# Substitutions in a minibinder against a DUF1330 protein

The target is a DUF1330 domain-containing protein from Actinomycetota.

Target sequence: MTGGITSNEDQTARLRKRAENSPGRPLVMLNINRYQSAIDFPDGEIYRAYMAAIQHSVGAVGGSVLWRAEVEGSVVGDLDGFHEVLAVWYPTHDAFLALPTADGAKEMFRYRRICVETAHIIELSDFSTPSV

Starting binder sequence: MTEEELVEKFREEANKILRNSKNREEFKEKVAKLKAKFTKAFKKLGVDLDDILYIFDKVFFVRK

Computed backbone of the complex, before any changes:
């Protein structure tokens, strides 16, 4: 498994294709994070700085962190040891693709490098309130 | 060699590691070695360490 830190070539190509095909469509990136043990999640100072840096850079591209939730554990599947899920909204795919060069991104990536052991990012096409 | 050319060379090598690594531990080990090699190369061009690390972060987040 090569996931959990970086996108692979196929994932990147599909993401860019979606960006081209749906240029104005908002999206949610669901982040599933396992943190380094040394950062003292969720109380540590470095972890809290990382969350502030995310909020800053995501905000700079017009996005928003909709919610964050601590993982209690896997019920079905094999994701034991993950700590947190974040739903991050972006107004367009281009906004997400601009995140690495957004205001504060260098600092956000520095904290990410310190804090995150493994991460998955799953794109959701619609996160509006579903009809029941 | 320019900084941009060195970045592209780093990206090419990073893509090979991603394609060829069999598991997470092998990937992390090979990436650490690649980063060490290219840190030396970027330093020879006069690039500051913080900027080198940022180049690596951008390459590994969502690639071109």
């Amino acid at each position: 498994m090569t996931g959990g830190i970086t996108s692979n070539e196929d994932q990147t190509a599909r993401l860019r294709k979606r960006a081209e095909n749906s240029p104005g469509r908002p999206l949610v990136m669901l982040n599933i994070n396992r943190y380094q043990s040394a950062i003292d999640f969720p109380d540590g100072e470095i972890y809290r700085a990382y969350m502030a840096a995310i909020q800053h850079s995501v905000g700079a591209v017009g996005g928003s962190v909709l919610w964050r939730a601590e993982v209690e554990g896997s019920v079905v599947g094999d994701l034991d040891g993950f700590h947190e899920v974040l739903a991050v909204w972006y107004p367009t795919h281009d906004a997400f693709l601009a995140l690495p060069t957004a205001d504060g991104a260098k600092e956000m990536f520095r904290y990410r490098r310190i804090c995150v052991e493994t991460a998955h990012i799953i794109e959701l096409s619609d996160f509006s309130t579903p009809s029941v | 060699m320019t900084e941009e050319e060195l970045v592209e060379k780093f990206r090419e090598e990073a893509n090979k590691i991603l394609r060829n690594s069999k598991n997470r531990e092998e990937f992390k080990e090979k990436v650490a070695k690649l980063k060490a090699k290219f840190t030396k190369a970027f330093k020879k061009l006069g690039v500051d360490l913080d900027d080198i690390l940022y180049i690596f972060d951008k390459v590994f987040f969502v690639r071109k």

All structures and outcomes here are computed, and none has been tested in the laboratory.

## Round 1

What does N23L+D57W do to the starting binder?

Result: Predicted affinity is far lower, and the start remains the parent sequence. Binder Asp57, in helix 3, lies against target Phe109 and forms a salt bridge with Arg113, which tryptophan cannot do. The binder's loop residue Asn23 only grazes target Met1. The variant has no reliable pose, and either substitution could be responsible.

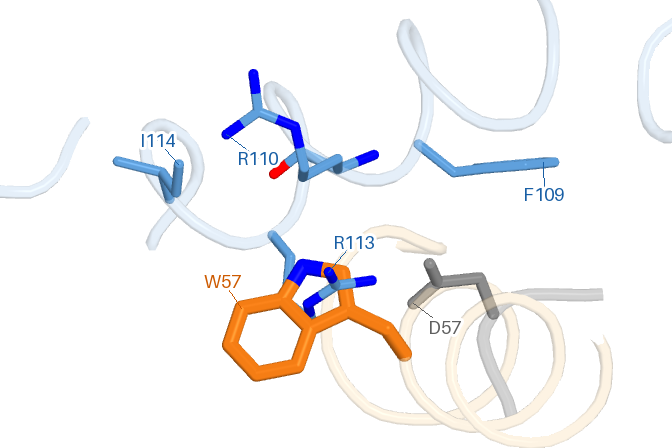
D57W overlaid on the parent pose near target Phe109 and Arg113, with the old side chain gray, the new one orange and target residues blue. Here and below, any dashes link polar atoms that lie close in one sampled model; the text goes by what most predictions agree on, which may be fewer bonds.

## Round 2

How does D50S+L53V, in helix 3, fare?

Result: Computed binding drops sharply, leaving the placement uncertain. Binder Asp50 brushes target Lys106, while Leu53 rests on target Arg113. Removing a negative charge and shortening a side chain may both suit this positive patch poorly.

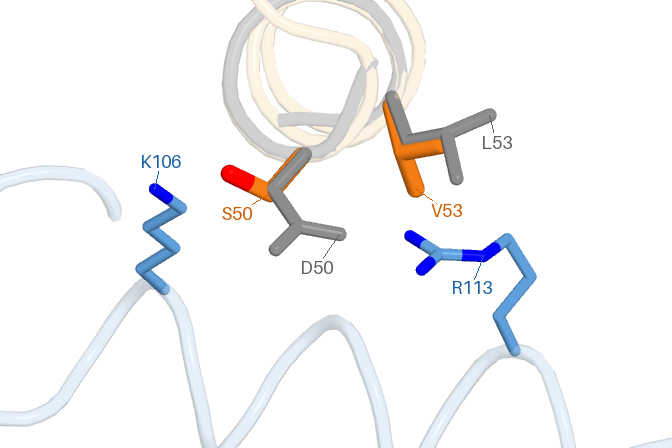
D50S+L53V superimposed on the parent pose beside target Lys106 and Arg113.

## Round 3

What follows from V62L, in the binder's C-terminal loop?

Result: The modelled interaction gets stronger, and V62L enters the parent sequence. Valine touches target Thr12 and Phe96. Leucine keeps the Phe96 contact, while neighboring binder Arg63 gains packing against target Glu9 and Thr12. The longer hydrophobic side chain may seat the loop better.

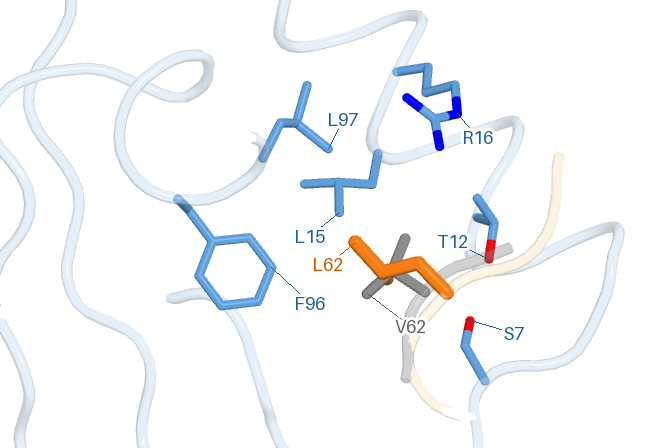
V62L among target Thr12, Phe96 and Leu97.

## Round 4

What happens with N23T alone?

Result: There is a large predicted loss, with no dependable pose. The faint contact between binder Asn23 and target Met1 does not explain it. Asparagine may support the loop's shape, which could also matter in round 1.

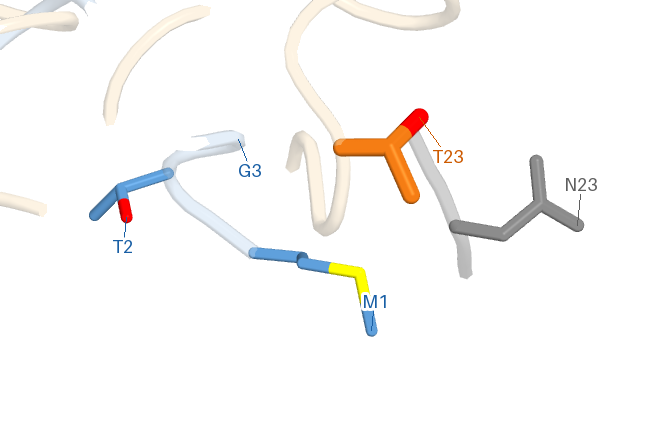
N23T laid over the parent pose near target Met1, Thr2 and Gly3.

## Round 5

How does the complex respond to F61L, in helix 3?

Result: The substitution is predicted to destabilize it greatly. Binder Phe61 nestles among target Phe96, Pro100, Phe109, Arg112 and Ile121, whereas leucine reaches only Phe109. Binder Asn15, Asp57 and Arg63 also lose contacts, suggesting that the ring anchors the wider interface by filling this largely hydrophobic pocket.

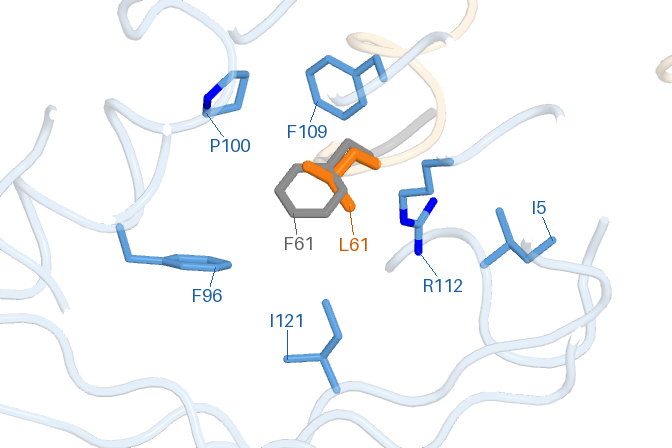
F61L surrounded by target Phe96, Pro100, Phe109, Arg112 and Ile121.

## Round 6

What is the effect of S21E+D57L?

Result: The modelled interaction gets much weaker, and no trustworthy pose emerges. The binder's loop residue Ser21 only skims target Met1. Leucine at 57, like tryptophan, cannot pair with target Arg113, a plausible cost that neither round isolates.

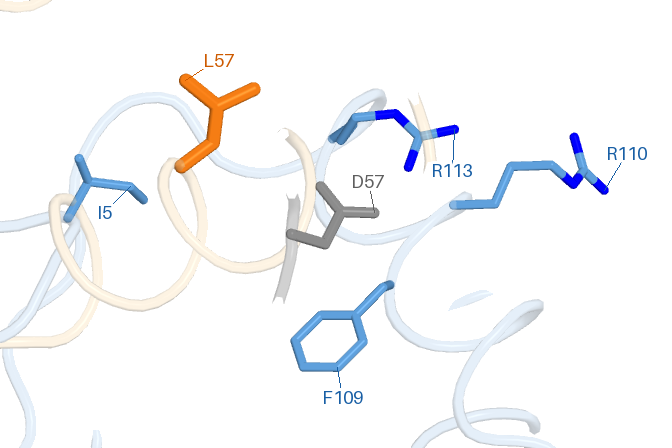
D57L placed on the parent pose beside target Phe109 and Arg113.

## Round 7

Which way does R24H+F60Q move computed binding?

Result: It goes far down, and the pose is unresolved. Binder Arg24, in helix 2, lightly touches target Met1, Gly3 and Thr118. Binder Phe60, in helix 3, meets target Thr6 through packing and a backbone hydrogen bond. Polar glutamine may replace that packing poorly, though histidine could contribute.

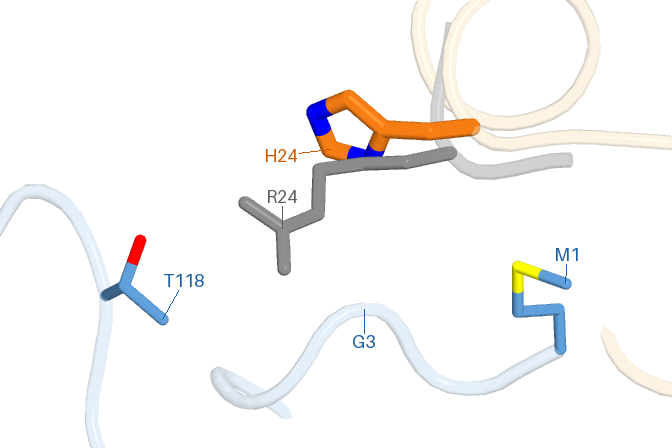
R24H overlaid on the parent pose near target Met1, Gly3 and Thr118.

## Round 8

What comes of R19H+Y54Q?

Result: Predicted affinity is much lower, with no reliable placement. Binder Arg19, in helix 1, forms a salt bridge with target Glu9. In helix 3, Tyr54 lies against target Lys106 and Phe109 and hydrogen-bonds to the Pro100 backbone. Mostly neutral histidine and ringless glutamine probably fill these roles poorly.

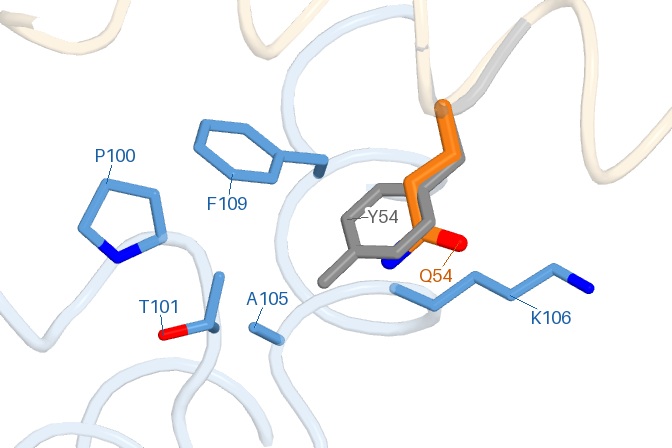
Y54Q superimposed on the parent pose by target Pro100, Lys106 and Phe109.

## Round 9

How does Y54V+L62P compare with the parent sequence?

Result: The pair brings a large predicted loss and an uncertain pose. Valine lacks the ring and hydroxyl of binder Tyr54, while proline may distort the loop where Leu62 meets target Phe96.

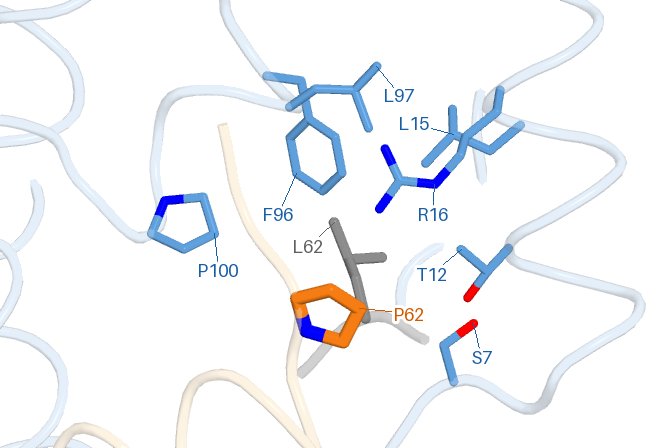
L62P laid over the parent pose near target Thr12, Phe96 and Leu97.

## Round 10

What does R24S+F60M change?

Result: Computed binding goes up, and both substitutions are carried forward. Binder Ser24 only grazes target Met1. Met60 keeps the packing against target Thr6, and its backbone now hydrogen-bonds to that of target Ser7, although binder Leu62 leaves target Phe96. Flexible methionine may fit this target loop better, but its effect is not isolated.

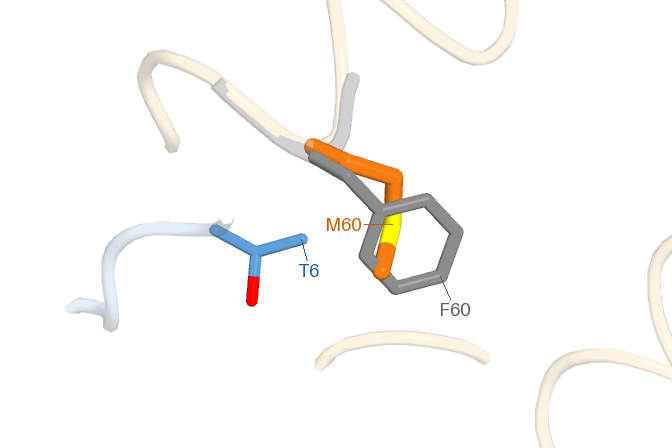
F60M beside target Thr6.

## Round 11

What happens when the binder's tail takes L62M+K64E?

Result: The modelled interaction gets weaker. Leu62, now against target Thr12, Leu97 and Pro100, gives way to a methionine touching Thr12 and Leu15. Lys64 hardly reaches target Glu9, whereas Glu64 forms a salt bridge with target Arg16. Binder Arg63 trades packing on target Ser7, Asn8 and Glu9 for Thr6, and these rearrangements may outweigh the new bridge.

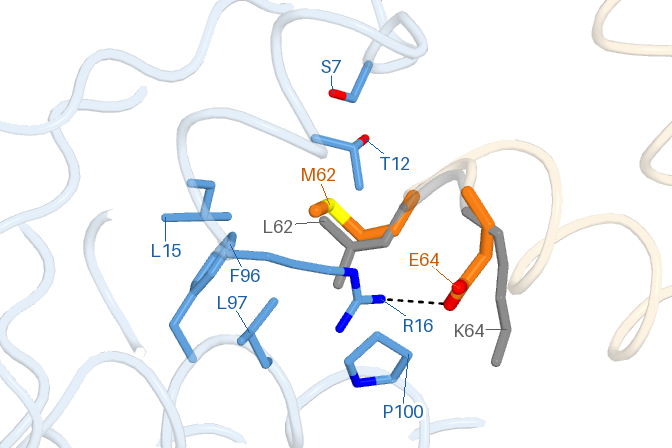
L62M+K64E with target Thr12, Leu15, Arg16, Leu97 and Pro100.

## Round 12

How does N15M+D50E fare?

Result: Predicted affinity is far lower. Binder Asn15, in helix 1, packs against and hydrogen-bonds to target Glu9, which methionine merely brushes. Glu50 remains peripheral, skimming target Lys106, Arg110 and Arg113. Binder Arg63 also loses contacts with target Asn8 and Thr12, so the cost may lie around target residues 8 to 12.

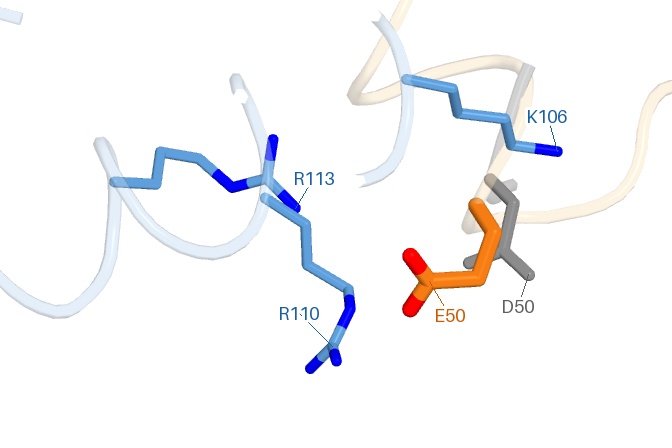
D50E near target Lys106, Arg110 and Arg113.

## Round 13

What is the effect of R19G+R63P?

Result: Computed binding goes down. Glycine removes the salt bridge to target Glu9. Proline still touches target Ser7 and Asn8 but loses Arg63's packing on target Glu9 and its hydrogen bonds to Ser7, Thr12 and Arg16. Proline's lack of a backbone NH may contribute.

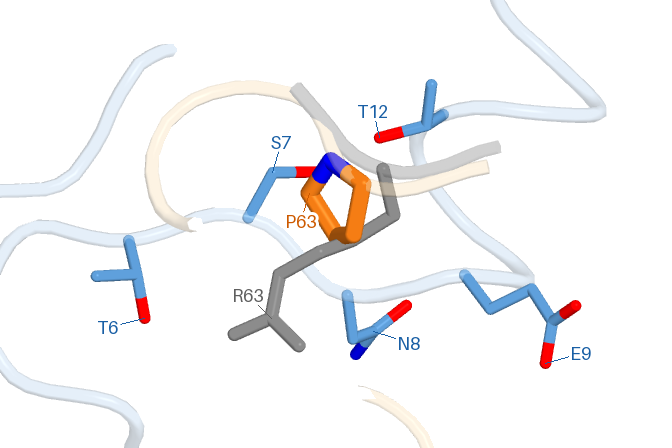
R63P alongside target Ser7, Asn8, Glu9 and Thr12.

## Round 14

What follows from L18I+S24R?

Result: The pair is predicted to stabilize the complex and joins the parent sequence. In helix 1, Leu18 touches target Met1 and Asn8, whereas Ile18 meets Thr2, Thr6 and Asn8. The restored Arg24 hydrogen-bonds to target Thr118 and the backbones of Gly3 and Glu117, none of which serine reaches. Arginine makes only faint contacts in the round 7 parent, so its value may depend on its surroundings.

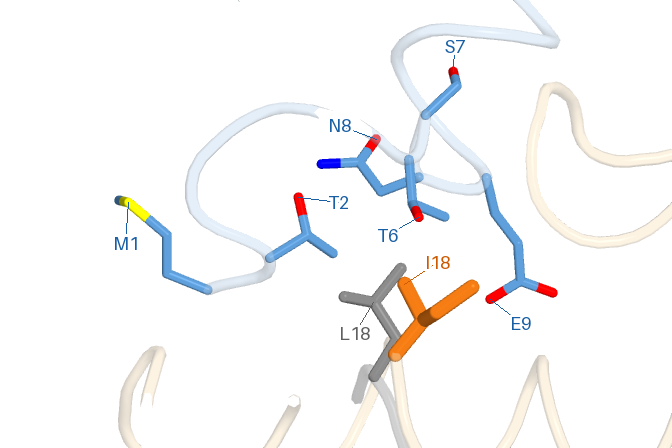
L18I with target Met1, Thr2, Thr6 and Asn8.

## Round 15

What does K64Q do at the binder's C-terminus?

Result: It gives a predicted loss. Lysine grazes target Arg16, and glutamine only brushes target Asn8 and Arg112. However, the pose shifts: binder Arg24 loses hydrogen bonds to target Glu117 and Thr118, and binder Phe27 leaves target Thr6. The local contacts do not explain this shift.

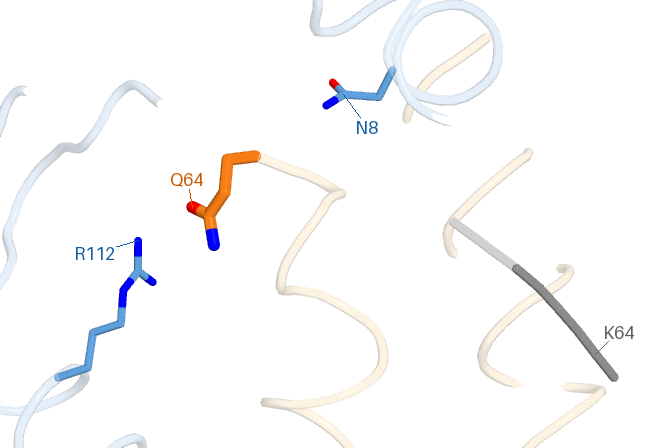
K64Q near target Asn8 and Arg112, with the parent binder laid onto the new pose.

## Round 16

How does the complex respond to K58Q+R63L?

Result: The modelled interaction weakens. Binder position 58, in helix 3, trades packing on target Pro100 for a hydrogen bond to its backbone. Of Arg63's broad network, Leu63 retains only a backbone hydrogen bond to target Thr12. New packing between binder Leu62 and target Leu97 apparently does not compensate.

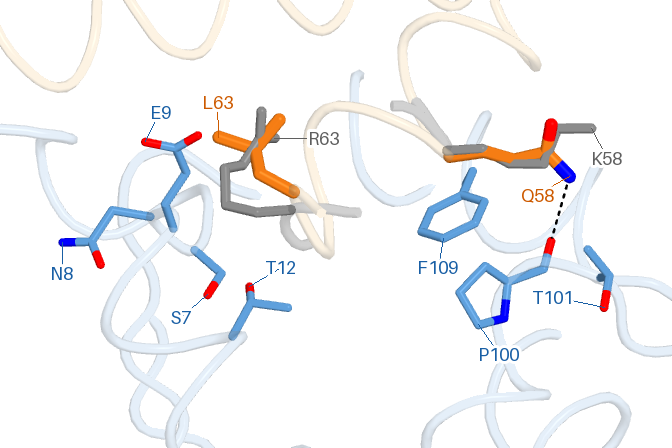
K58Q+R63L with target Ser7, Glu9, Thr12 and Pro100.

## Round 17

What comes of M60S?

Result: Computed binding falls steeply, with no dependable pose. In this parent, binder Met60 only skims target Ile5, Thr6 and Ser7, so direct contacts explain little. A bulky nonpolar side chain may help hold the end of helix 3 in place.

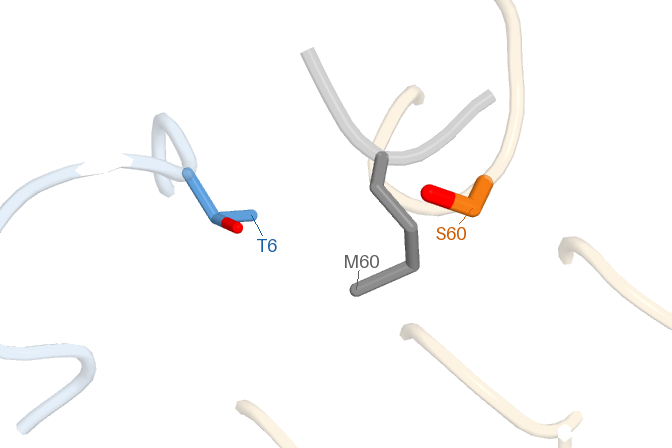
M60S overlaid on the parent pose beside target Thr6.

## Round 18

How does T39I+R63I fare?

Result: Predicted affinity is about unchanged, and the parent sequence stays. Binder position 39, in helix 2, has no lasting target contact with either residue. Ile63 touches target Asn8 and makes backbone hydrogen bonds to Ser7 and Thr12, which may suffice even though binder Lys64 approaches the like-charged target Arg16.

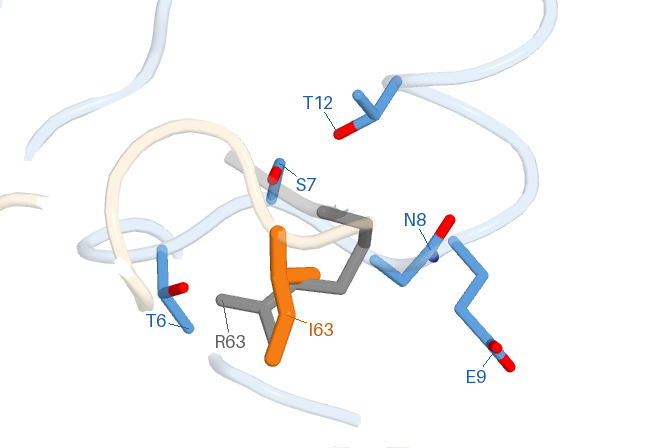
R63I alongside target Ser7, Asn8 and Thr12.

## The best design

The round 14 variant is best overall, with far higher predicted affinity than the start and a confidently modelled interface. Its net change is L18I+F60M+V62L.

Final sequence: MTEEELVEKFREEANKIIRNSKNREEFKEKVAKLKAKFTKAFKKLGVDLDDILYIFDKVMFLRK

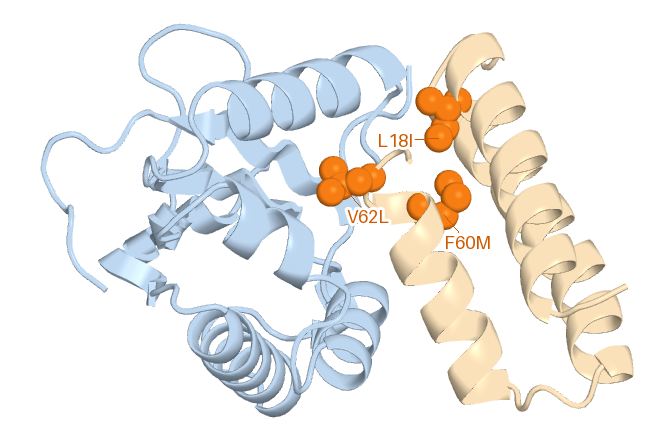
The final complex, with the target pale blue, the binder pale orange and side chains that differ from the start as orange spheres.

## What this target wants from a binder

The predictions favor an aromatic anchor at binder position 61, filling the pocket around target Phe96 and Phe109. They also favor keeping binder Tyr54 against target Pro100 and Phe109, Leu53 and acidic Asp57 against target Arg113, and polar Asn15 and basic Arg19 facing target Glu9, though this evidence comes from paired substitutions.

Along the target's N-terminal stretch, the favored binder combines branched, hydrophobic Ile18, long, hydrogen-bonding Arg24, bulky nonpolar Met60 and hydrophobic Leu62. Binder position 63 appears to need hydrogen bonds to target Ser7 and Thr12, which both the arginine and isoleucine variants make.

The predictions argue most directly against leucine at binder position 61, serine at 60, threonine at 23 and glutamine at 64, and less directly against proline at 62 or 63. Faint contact with the target does not make a position safe to change.